# Substitutions in a nanobody modelled against a Vagococcus DUF722 protein

The surface covered by the nanobody was a largely helical face of a DUF722 domain-containing protein from Vagococcus, mixing charged side chains with aromatic and aliphatic ones. All structures, and the effect of every sequence change, were inferred by computational prediction rather than measured.

Target sequence, possibly a single domain of the protein: MSEQIKISNKARQHVREMLSDYPQMKKEMAELRHSLLTITEDGSNQFSVFEADTVIKIVSHEQIHFRSLALKVIDEVIGKATSETQAIIEFRYFNKESLSWVAISLKEEVRYSEDNCRKLEKKVVDEIAKRLGW

Starting nanobody: QVQLVESGGGLVQPGGSLRLSCAASGSVSDIEYTGWYRQAPGEQRESVASMTSRGTIVYADSVKGRFTISRDNAKNTVALQMNSLKPEDTAVYYCHAFVIRGWSEGDYWGQGTQVTVSS

This is the structural model for those sequences.
């Protein structure tokens, strides 16, 4: 039996779609956090910043809870990556207009071949999929 | 990478008014929302008023109708107009910003400005 867990192409596609959505998901969670700043369970308006985050988790629908988990996994995986890999992901997914692999390979922050950029991106995608149980 | 500087605090009699101002500098385009918190001695810091970059505003119930938050995008400032002040409004008022940059996010705070409402 192989020790390696093989990530399916379908799982990779889902992770890449999440990465493309990541900036918008962060903004939507920030807007939700903002809307809850003055709401309490007993009707008082004395929430701290920490308590607002807790209330978001309690009152979230299942989809919002999953998005919060997905954002946390993405943040952790990218946060542990090298600066070059972080730049690759940022140029590919977090810009309003995704850069081509040729353009990414030429950036001063990166300066890897297109093939190496794809390999580094795939490692990030596979790790995210693994942590999400895909 | 966002710096916030408050001004405008002071001593005022009940029923009086104050205007707080907060100047933001640095990566101000990354601010998702900004606003004002306050903390009285022995109390937890609480949100007073907050505004998103798109103009959505939330107020604490205790200040609605008396306080008005506003923003000047040209000067990167947010202000809190405080009218009909009460002794229970006495607190240190902090400017706050919630910032998102790439995969990171964080809260930024000013140094605080004292507001005292007393006869």
């Amino acid at each position: 039996m192989s020790e390696q867990i093989k990530i399916s192409n379908k799982a990779r596609q889902h992770v890449r779609e999440m990465l493309s959505d990541y900036p918008q998901m962060k903004k939507e969670m920030a807007e939700l956090r903002h809307s809850l700043l003055t709401i309490t369970e007993d009707g008082s308006n004395q929430f701290s910043v920490f308590e607002a985050d807790t209330v978001i988790k309690i009152v979230s629908h299942e989809q919002i809870h999953f998005r919060s988990l997905a954002l946390k996994v993405i943040d952790e995986v990218i946060g542990k990556a090298t600066s070059e890999t972080q730049a690759i992901i940022e140029f590919r997914y977090f810009n309003k207009e995704s850069l081509s692999w040729v353009a990414i390979s030429l950036k001063e922050e990166v300066r890897y071949s297109e093939d190496n950029c794809r390999k580094l991106e795939k490692k990030v995608v596979d790790e995210i999929a693994k942590r999400l149980g895909w | 990478q966002v710096q916030l500087v408050e001004s405008g605090g002071g001593l005022v009699q009940p029923g009086g008014s104050l205007r707080l101002s907060c100047a933001a500098s640095g990566s101000v385009s990354d601010i998702e929302y900004t606003g004002w918190y306050r903390q009285a001695p022995g109390e937890q810091r609480e949100s007073v008023a907050s505004m998103t970059s798109r103009g959505t505003i939330v107020y604490a119930d205790s200040v609605k109708g008396r306080f008005t938050i506003s923003r000047d995008n040209a000067k990167n400032t947010v202000a809190l107009q405080m009218n009909s002040l009460k002794p229970e409004d006495t607190a240190v008022y902090y400017c706050h910003a919630f910032v998102i940059r790439g995969w990171s996010e964080g809260d930024y705070w000013g140094q605080g400005t004292q507001v005292t409402v007393s006869s």

Numbering is sequential along each chain and follows no antibody scheme. Initially, the nanobody's CDR1 and CDR2 lay along the target helix bearing Glu31, His34 and Leu37, while CDR3 reached past target Lys26 to a patch around Tyr22, Ile78 and Phe94. Substitutions, all in the binder, were chosen by a script. Each mutant was compared with the parent sequence, meaning the best design up to that point.

## The CDR loops along the His34 helix

The mutant p.Glu32Ala + p.Thr52Ser + p.Ser104Tyr came out ahead in the prediction. In CDR1, Ala32 gave up the glutamate's salt bridge to target Lys27 and only grazed Ala30. In CDR2, Ser52 kept the threonine's contact with target His34 and added a hydrogen bond to Glu31. In CDR3, Ser104 had brushed target Tyr22, whereas Tyr104 found no lasting partner. Elsewhere, binder Thr56 met His34 and Gly102 formed a backbone hydrogen bond with Tyr22. The serine's new bond may have helped, although no substitution was tested alone. All three entered the parent sequence.

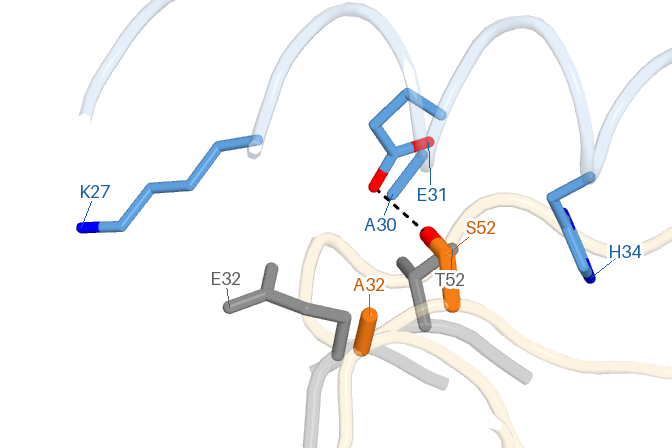
Binder p.Thr52Ser and p.Glu32Ala beside target Lys27, Ala30, Glu31 and His34, with old side chains in gray, new ones in orange and target residues in blue. Only one of the repeated predictions is pictured each time, with dashes for its possible hydrogen bonds; a bond that most other predictions lack is treated as absent in the text.

For p.Ser50Gln + p.Ser52Asp + p.Gly102Ser, a large loss was predicted. In the parent sequence, CDR2 Ser50 had hydrogen-bonded to target His34, Ser52 to Glu31, and the Gly102 backbone to Tyr22. The mutant could not be placed reliably, so its contacts were unknown. An aspartate facing Glu31 could be repelled, and a glutamine could crowd His34, but these remained conjectures.

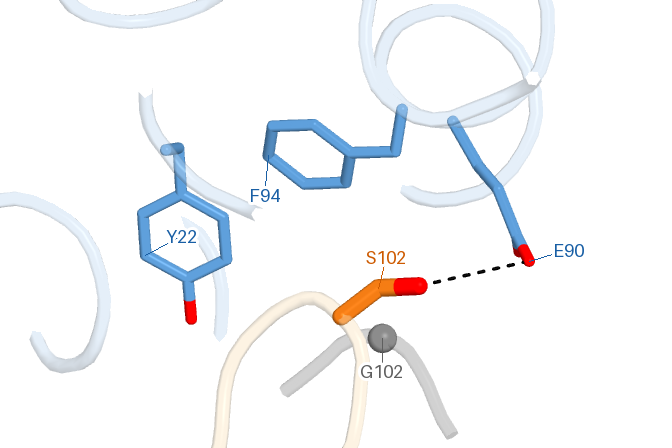
Binder p.Gly102Ser with target Tyr22, Glu90 and Phe94.

On its own, p.Met51Pro was predicted to be strongly deleterious. This CDR2 methionine had made a backbone hydrogen bond with target His34, and no dependable complex emerged with proline. Proline lacks an amide hydrogen and restricts the main chain, so it probably disturbed the backbone arrangement beside the helix.

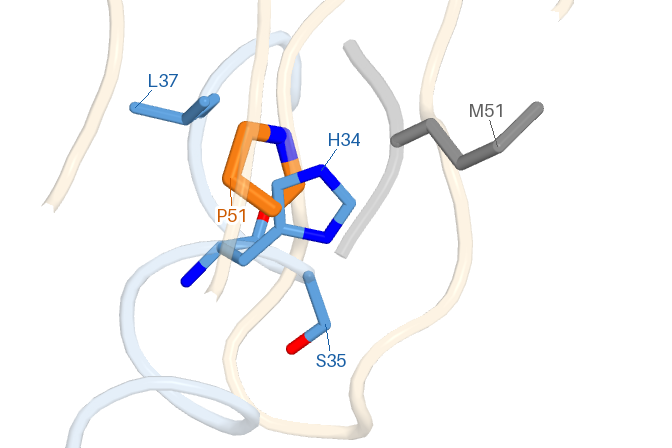
Binder p.Met51Pro, laid onto the earlier design's pose, with target His34, Ser35 and Leu37.

The CDR1 substitution p.Tyr33Glu fell far behind in the prediction. The tyrosine had rested against target His34 and Leu37, while the mutant's position was uncertain. A flexible, charged glutamate presumably could not replace a broad ring against this partly nonpolar surface.

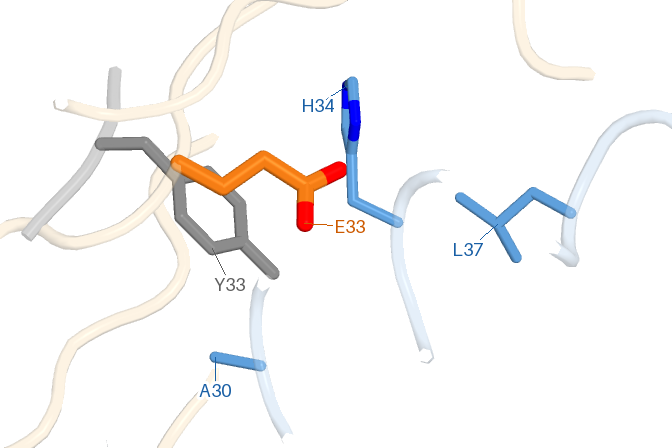
Binder p.Tyr33Glu with target Ala30, His34 and Leu37.

The mutant p.Ser52Asp + p.Arg54Tyr + p.Glu105Val was predicted to bind much more weakly. Binder Ser52 and Arg54 had both contacted target Glu31, and CDR3 Glu105 had formed a salt bridge with Lys26, albeit near the like-charged Asp75. No trustworthy arrangement was obtained. Adding an acid and removing a base beside Glu31 may have been unfavorable, as may losing the salt bridge.

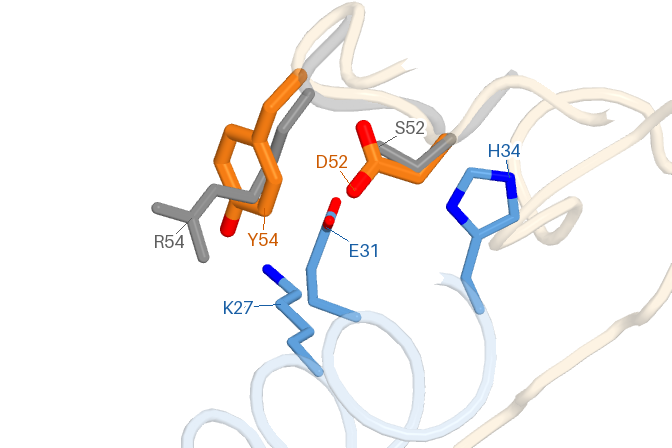
Binder p.Arg54Tyr and p.Ser52Asp, laid onto the earlier design's pose, with target Lys27, Glu31 and His34.

A predicted loss accompanied p.Ser52Thr + p.Phe98Tyr + p.Ile100Met. Threonine at 52 still touched target His34 but lacked the hydrogen bond to Glu31. In CDR3, Tyr98 lay against target Ala30 and Arg33, where phenylalanine had only skimmed Arg33, and Met100 extended the isoleucine's Lys26 contact to Lys27. The binder framework gained contact with target Val49, but Met51 and Thr56 lost their interactions with His34. The added contacts apparently did not compensate for a looser hold by CDR2.

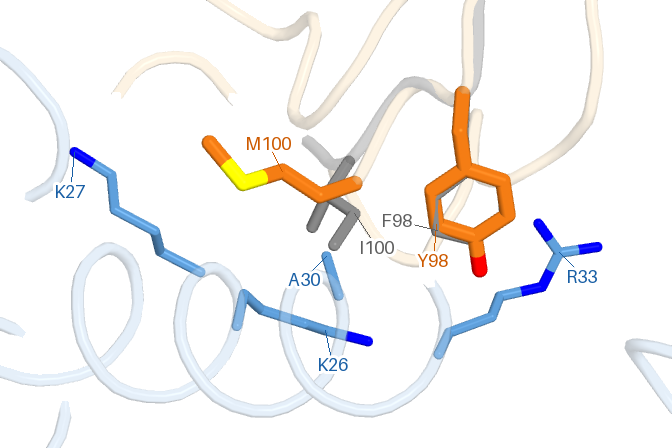
Binder p.Ile100Met and p.Phe98Tyr, with the old binder laid onto the new pose, near target Lys26, Lys27, Ala30 and Arg33.

The single substitution p.Arg54Ser was predicted to be neutral. The CDR2 arginine had leaned against target Glu31, and serine hydrogen-bonded to it instead. One polar partner seemed about as suitable as the other, suggesting that a positive charge was dispensable here. The parent sequence kept Arg54.

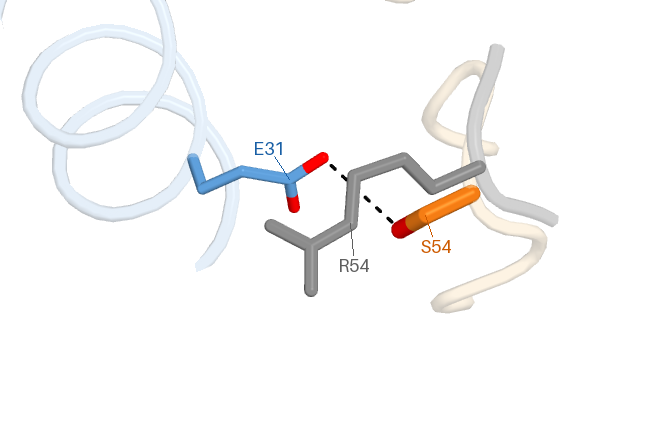
Binder p.Arg54Ser with target Glu31.

## CDR3 and the patch around Phe94

With p.Trp103Lys, the nanobody was predicted to bind more weakly. The tryptophan had contacted target Asp75, Ile78, Gln86, Glu90 and Phe94, whereas lysine made no persistent contact. The binder shifted, and its Arg101 formed a salt bridge with Glu90, but the Gly102 bond to Tyr22 and the close fit of Ser50 on His34 and Glu105 on Lys26 were lost. The large indole probably anchored the loop in a way that a slender, charged chain could not.

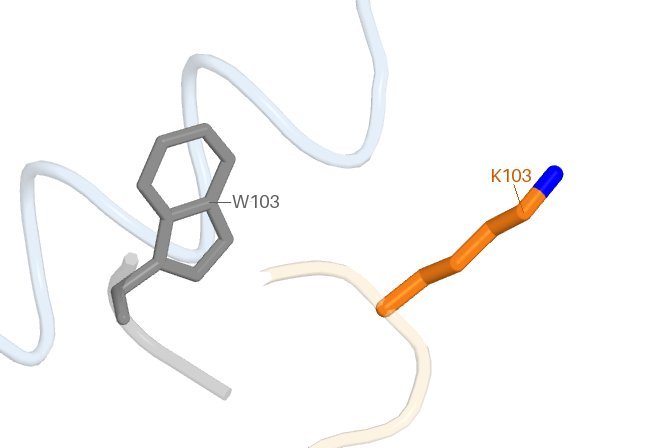
Binder p.Trp103Lys, with the old binder laid onto the new pose and no target residue close enough to be drawn.

The combination p.Tyr33Glu + p.Ser53Asp + p.Trp103Phe gave a large predicted loss and could not be positioned with confidence. It removed the ring beside target His34 and Leu37, put an acid where CDR2 Ser53 had grazed Glu31, and shrank the aromatic group at Phe94. Because p.Tyr33Glu alone had been strongly deleterious in the prediction, little could be concluded about the other two.

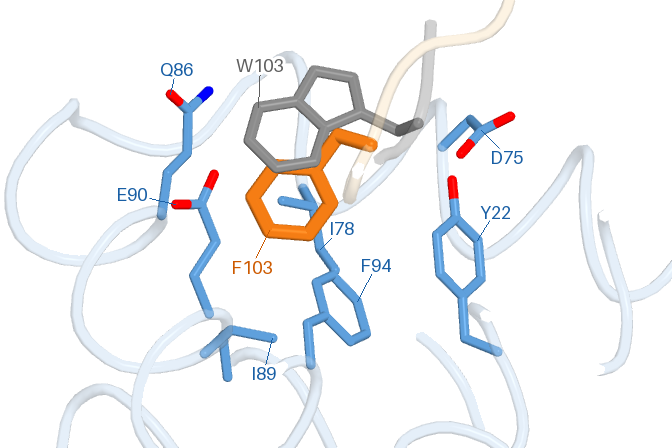
Binder p.Trp103Phe with target Tyr22, Asp75, Ile78, Gln86, Ile89, Glu90 and Phe94.

## Around target His34, Leu37 and Thr38

The mutant p.Thr34Met + p.Met51Gln + p.Thr56Ser gave a predicted gain. Binder position 34, in CDR1, had no stable target contact before or after. Gln51 preserved the backbone hydrogen bond to target His34, and Ser56 only brushed Glu31 and His34, where threonine had sat against His34. Framework Ser47 gained contact with target Leu37. These modest changes did not clearly explain the result. All three substitutions were carried into the parent sequence.

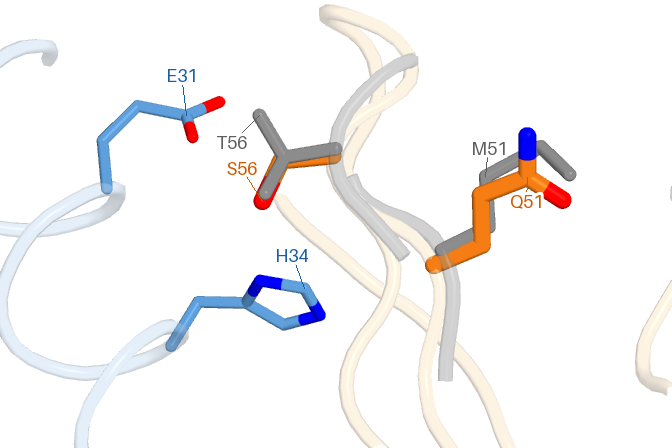
Binder p.Thr56Ser and p.Met51Gln with target Glu31 and His34.

The substitution p.Tyr33Met was predicted to weaken binding greatly. The ring's contacts with target His34 and Leu37 gave way to an unreliable model. As methionine is nonpolar, hydrophobicity alone seemed insufficient, and the tyrosine's flat shape or hydroxyl probably mattered.

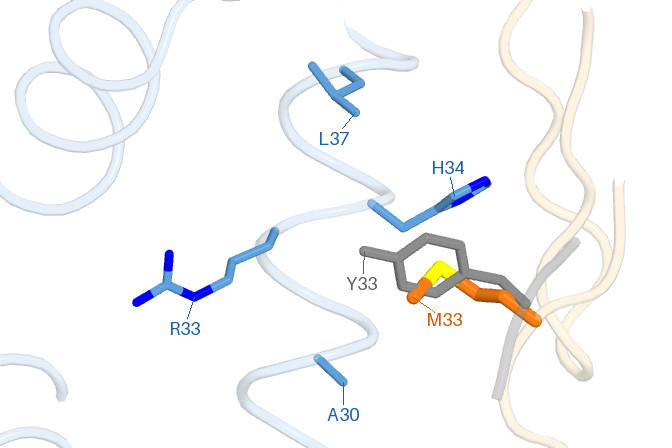
Binder p.Tyr33Met with target Ala30, Arg33, His34 and Leu37.

The mutant p.Tyr33Lys + p.Tyr59Asp + p.Ile100Leu came out far behind in the prediction, with no credible placement. Besides the ring at 33, it altered CDR2 Tyr59, which had made a backbone hydrogen bond with target Thr38, and Ile100, which had lightly touched Lys26 and Ala30. Given the single substitutions at 33, removing that tyrosine could have sufficed.

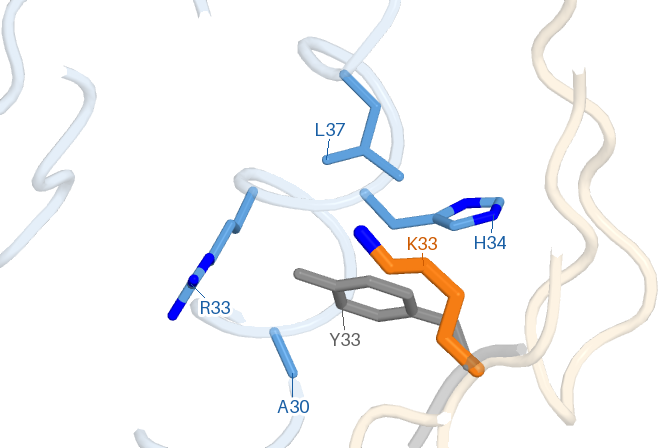
Binder p.Tyr33Lys, laid onto the earlier design's pose, with target Ala30, Arg33, His34 and Leu37.

## The Lys26 to His34 stretch and the adjoining Tyr22 patch

The combination p.Tyr59Ile + p.Phe98Leu + p.Glu105Pro was predicted to be highly deleterious. The original residues had provided the backbone bond to target Thr38, an aromatic contact with Arg33 and the salt bridge to Lys26, respectively. The mutant's orientation was unresolved. Proline would abolish the salt bridge and might reshape CDR3, but its effect could not be separated from the others.

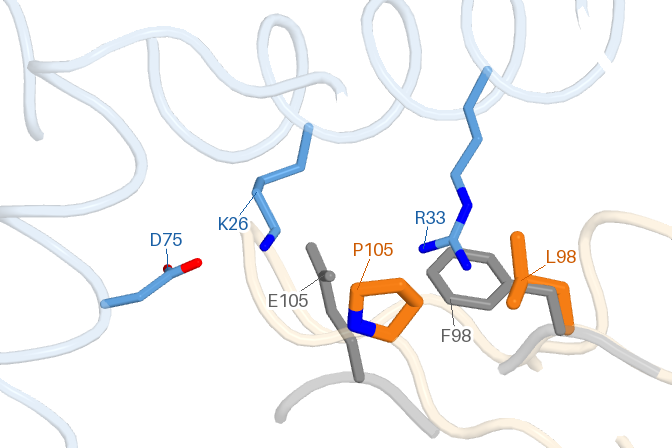
Binder p.Glu105Pro and p.Phe98Leu, laid onto the earlier design's pose, with target Lys26, Arg33 and Asp75.

A large loss was predicted for p.Tyr33Asp + p.Arg54Ser + p.Ser56Asn. Asp33 still touched target His34 but lost Leu37. Ser54 and Asn56 each hydrogen-bonded to target Glu31, which their predecessors had merely touched. However, the binder moved, and Gln51 lost its backbone bond to His34. Since p.Arg54Ser had been neutral in an earlier parent sequence, the missing ring was the likeliest cause.

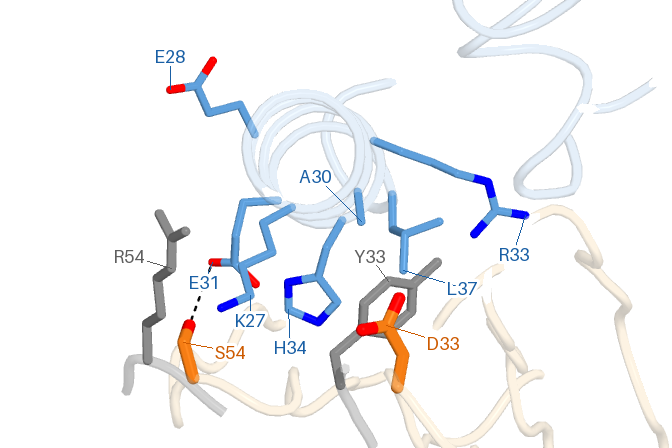
Binder p.Tyr33Asp and p.Arg54Ser with target Lys27, Glu28, Ala30, Glu31, Arg33, His34 and Leu37.

The CDR3 substitution p.Gly102Pro was predicted to be beneficial. The glycine's backbone hydrogen bond with target Tyr22 was replaced by contact between the proline ring and Phe94. Binder Arg54 formed a salt bridge with Glu31, Ile100 reached Lys27, and Val58 exchanged Thr38 for Leu37, while Trp103 lost its close fit against Asp75 and Glu90. Proline may have supplied nonpolar surface while stiffening the loop beside the tryptophan. It was retained.

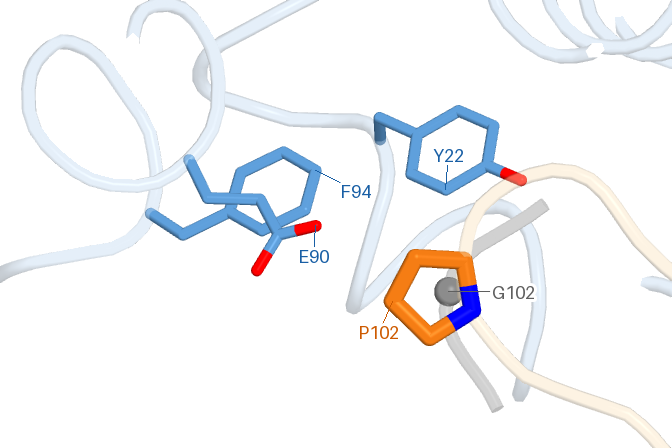
Binder p.Gly102Pro with target Tyr22, Glu90 and Phe94.

## The interface as a whole

The best design carried p.Glu32Ala + p.Thr34Met + p.Met51Gln + p.Thr52Ser + p.Thr56Ser + p.Gly102Pro + p.Ser104Tyr. Its interface was modelled with confidence, and it was predicted to bind much more tightly than the starting nanobody.

Final nanobody: QVQLVESGGGLVQPGGSLRLSCAASGSVSDIAYMGWYRQAPGEQRESVASQSSRGSIVYADSVKGRFTISRDNAKNTVALQMNSLKPEDTAVYYCHAFVIRPWYEGDYWGQGTQVTVSS

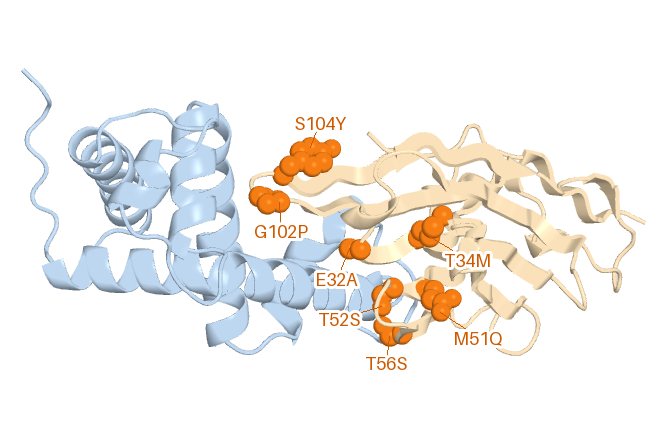
The whole final complex, with the target in pale blue, the binder in pale orange and side chains that differ from the start as orange spheres.

The predictions favored an aromatic anchor at each of two sites. Binder Tyr33 covered target His34 and Leu37 and hydrogen-bonded to Arg33. Binder Trp103 sat among target Tyr22, Ile74, Ile78, Ile89 and Phe94 and hydrogen-bonded to Glu90, with Pro102 beside it on Phe94.

The favored designs also presented small hydroxyl side chains at binder 50 and 52 to target His34 and Glu31, and kept backbone bonds from positions 51 and 59 to His34 and Thr38. Position 54 accepted arginine or serine. Binder Phe98 against Arg33 and Glu105 paired with Lys26 persisted, although neither was tested alone.

The predictions argued against charged or aliphatic replacements for Tyr33, lysine at 103 and proline at 51. Acidic binder residues facing target Glu31 also appeared unfavorable, but that evidence came only from combined substitutions.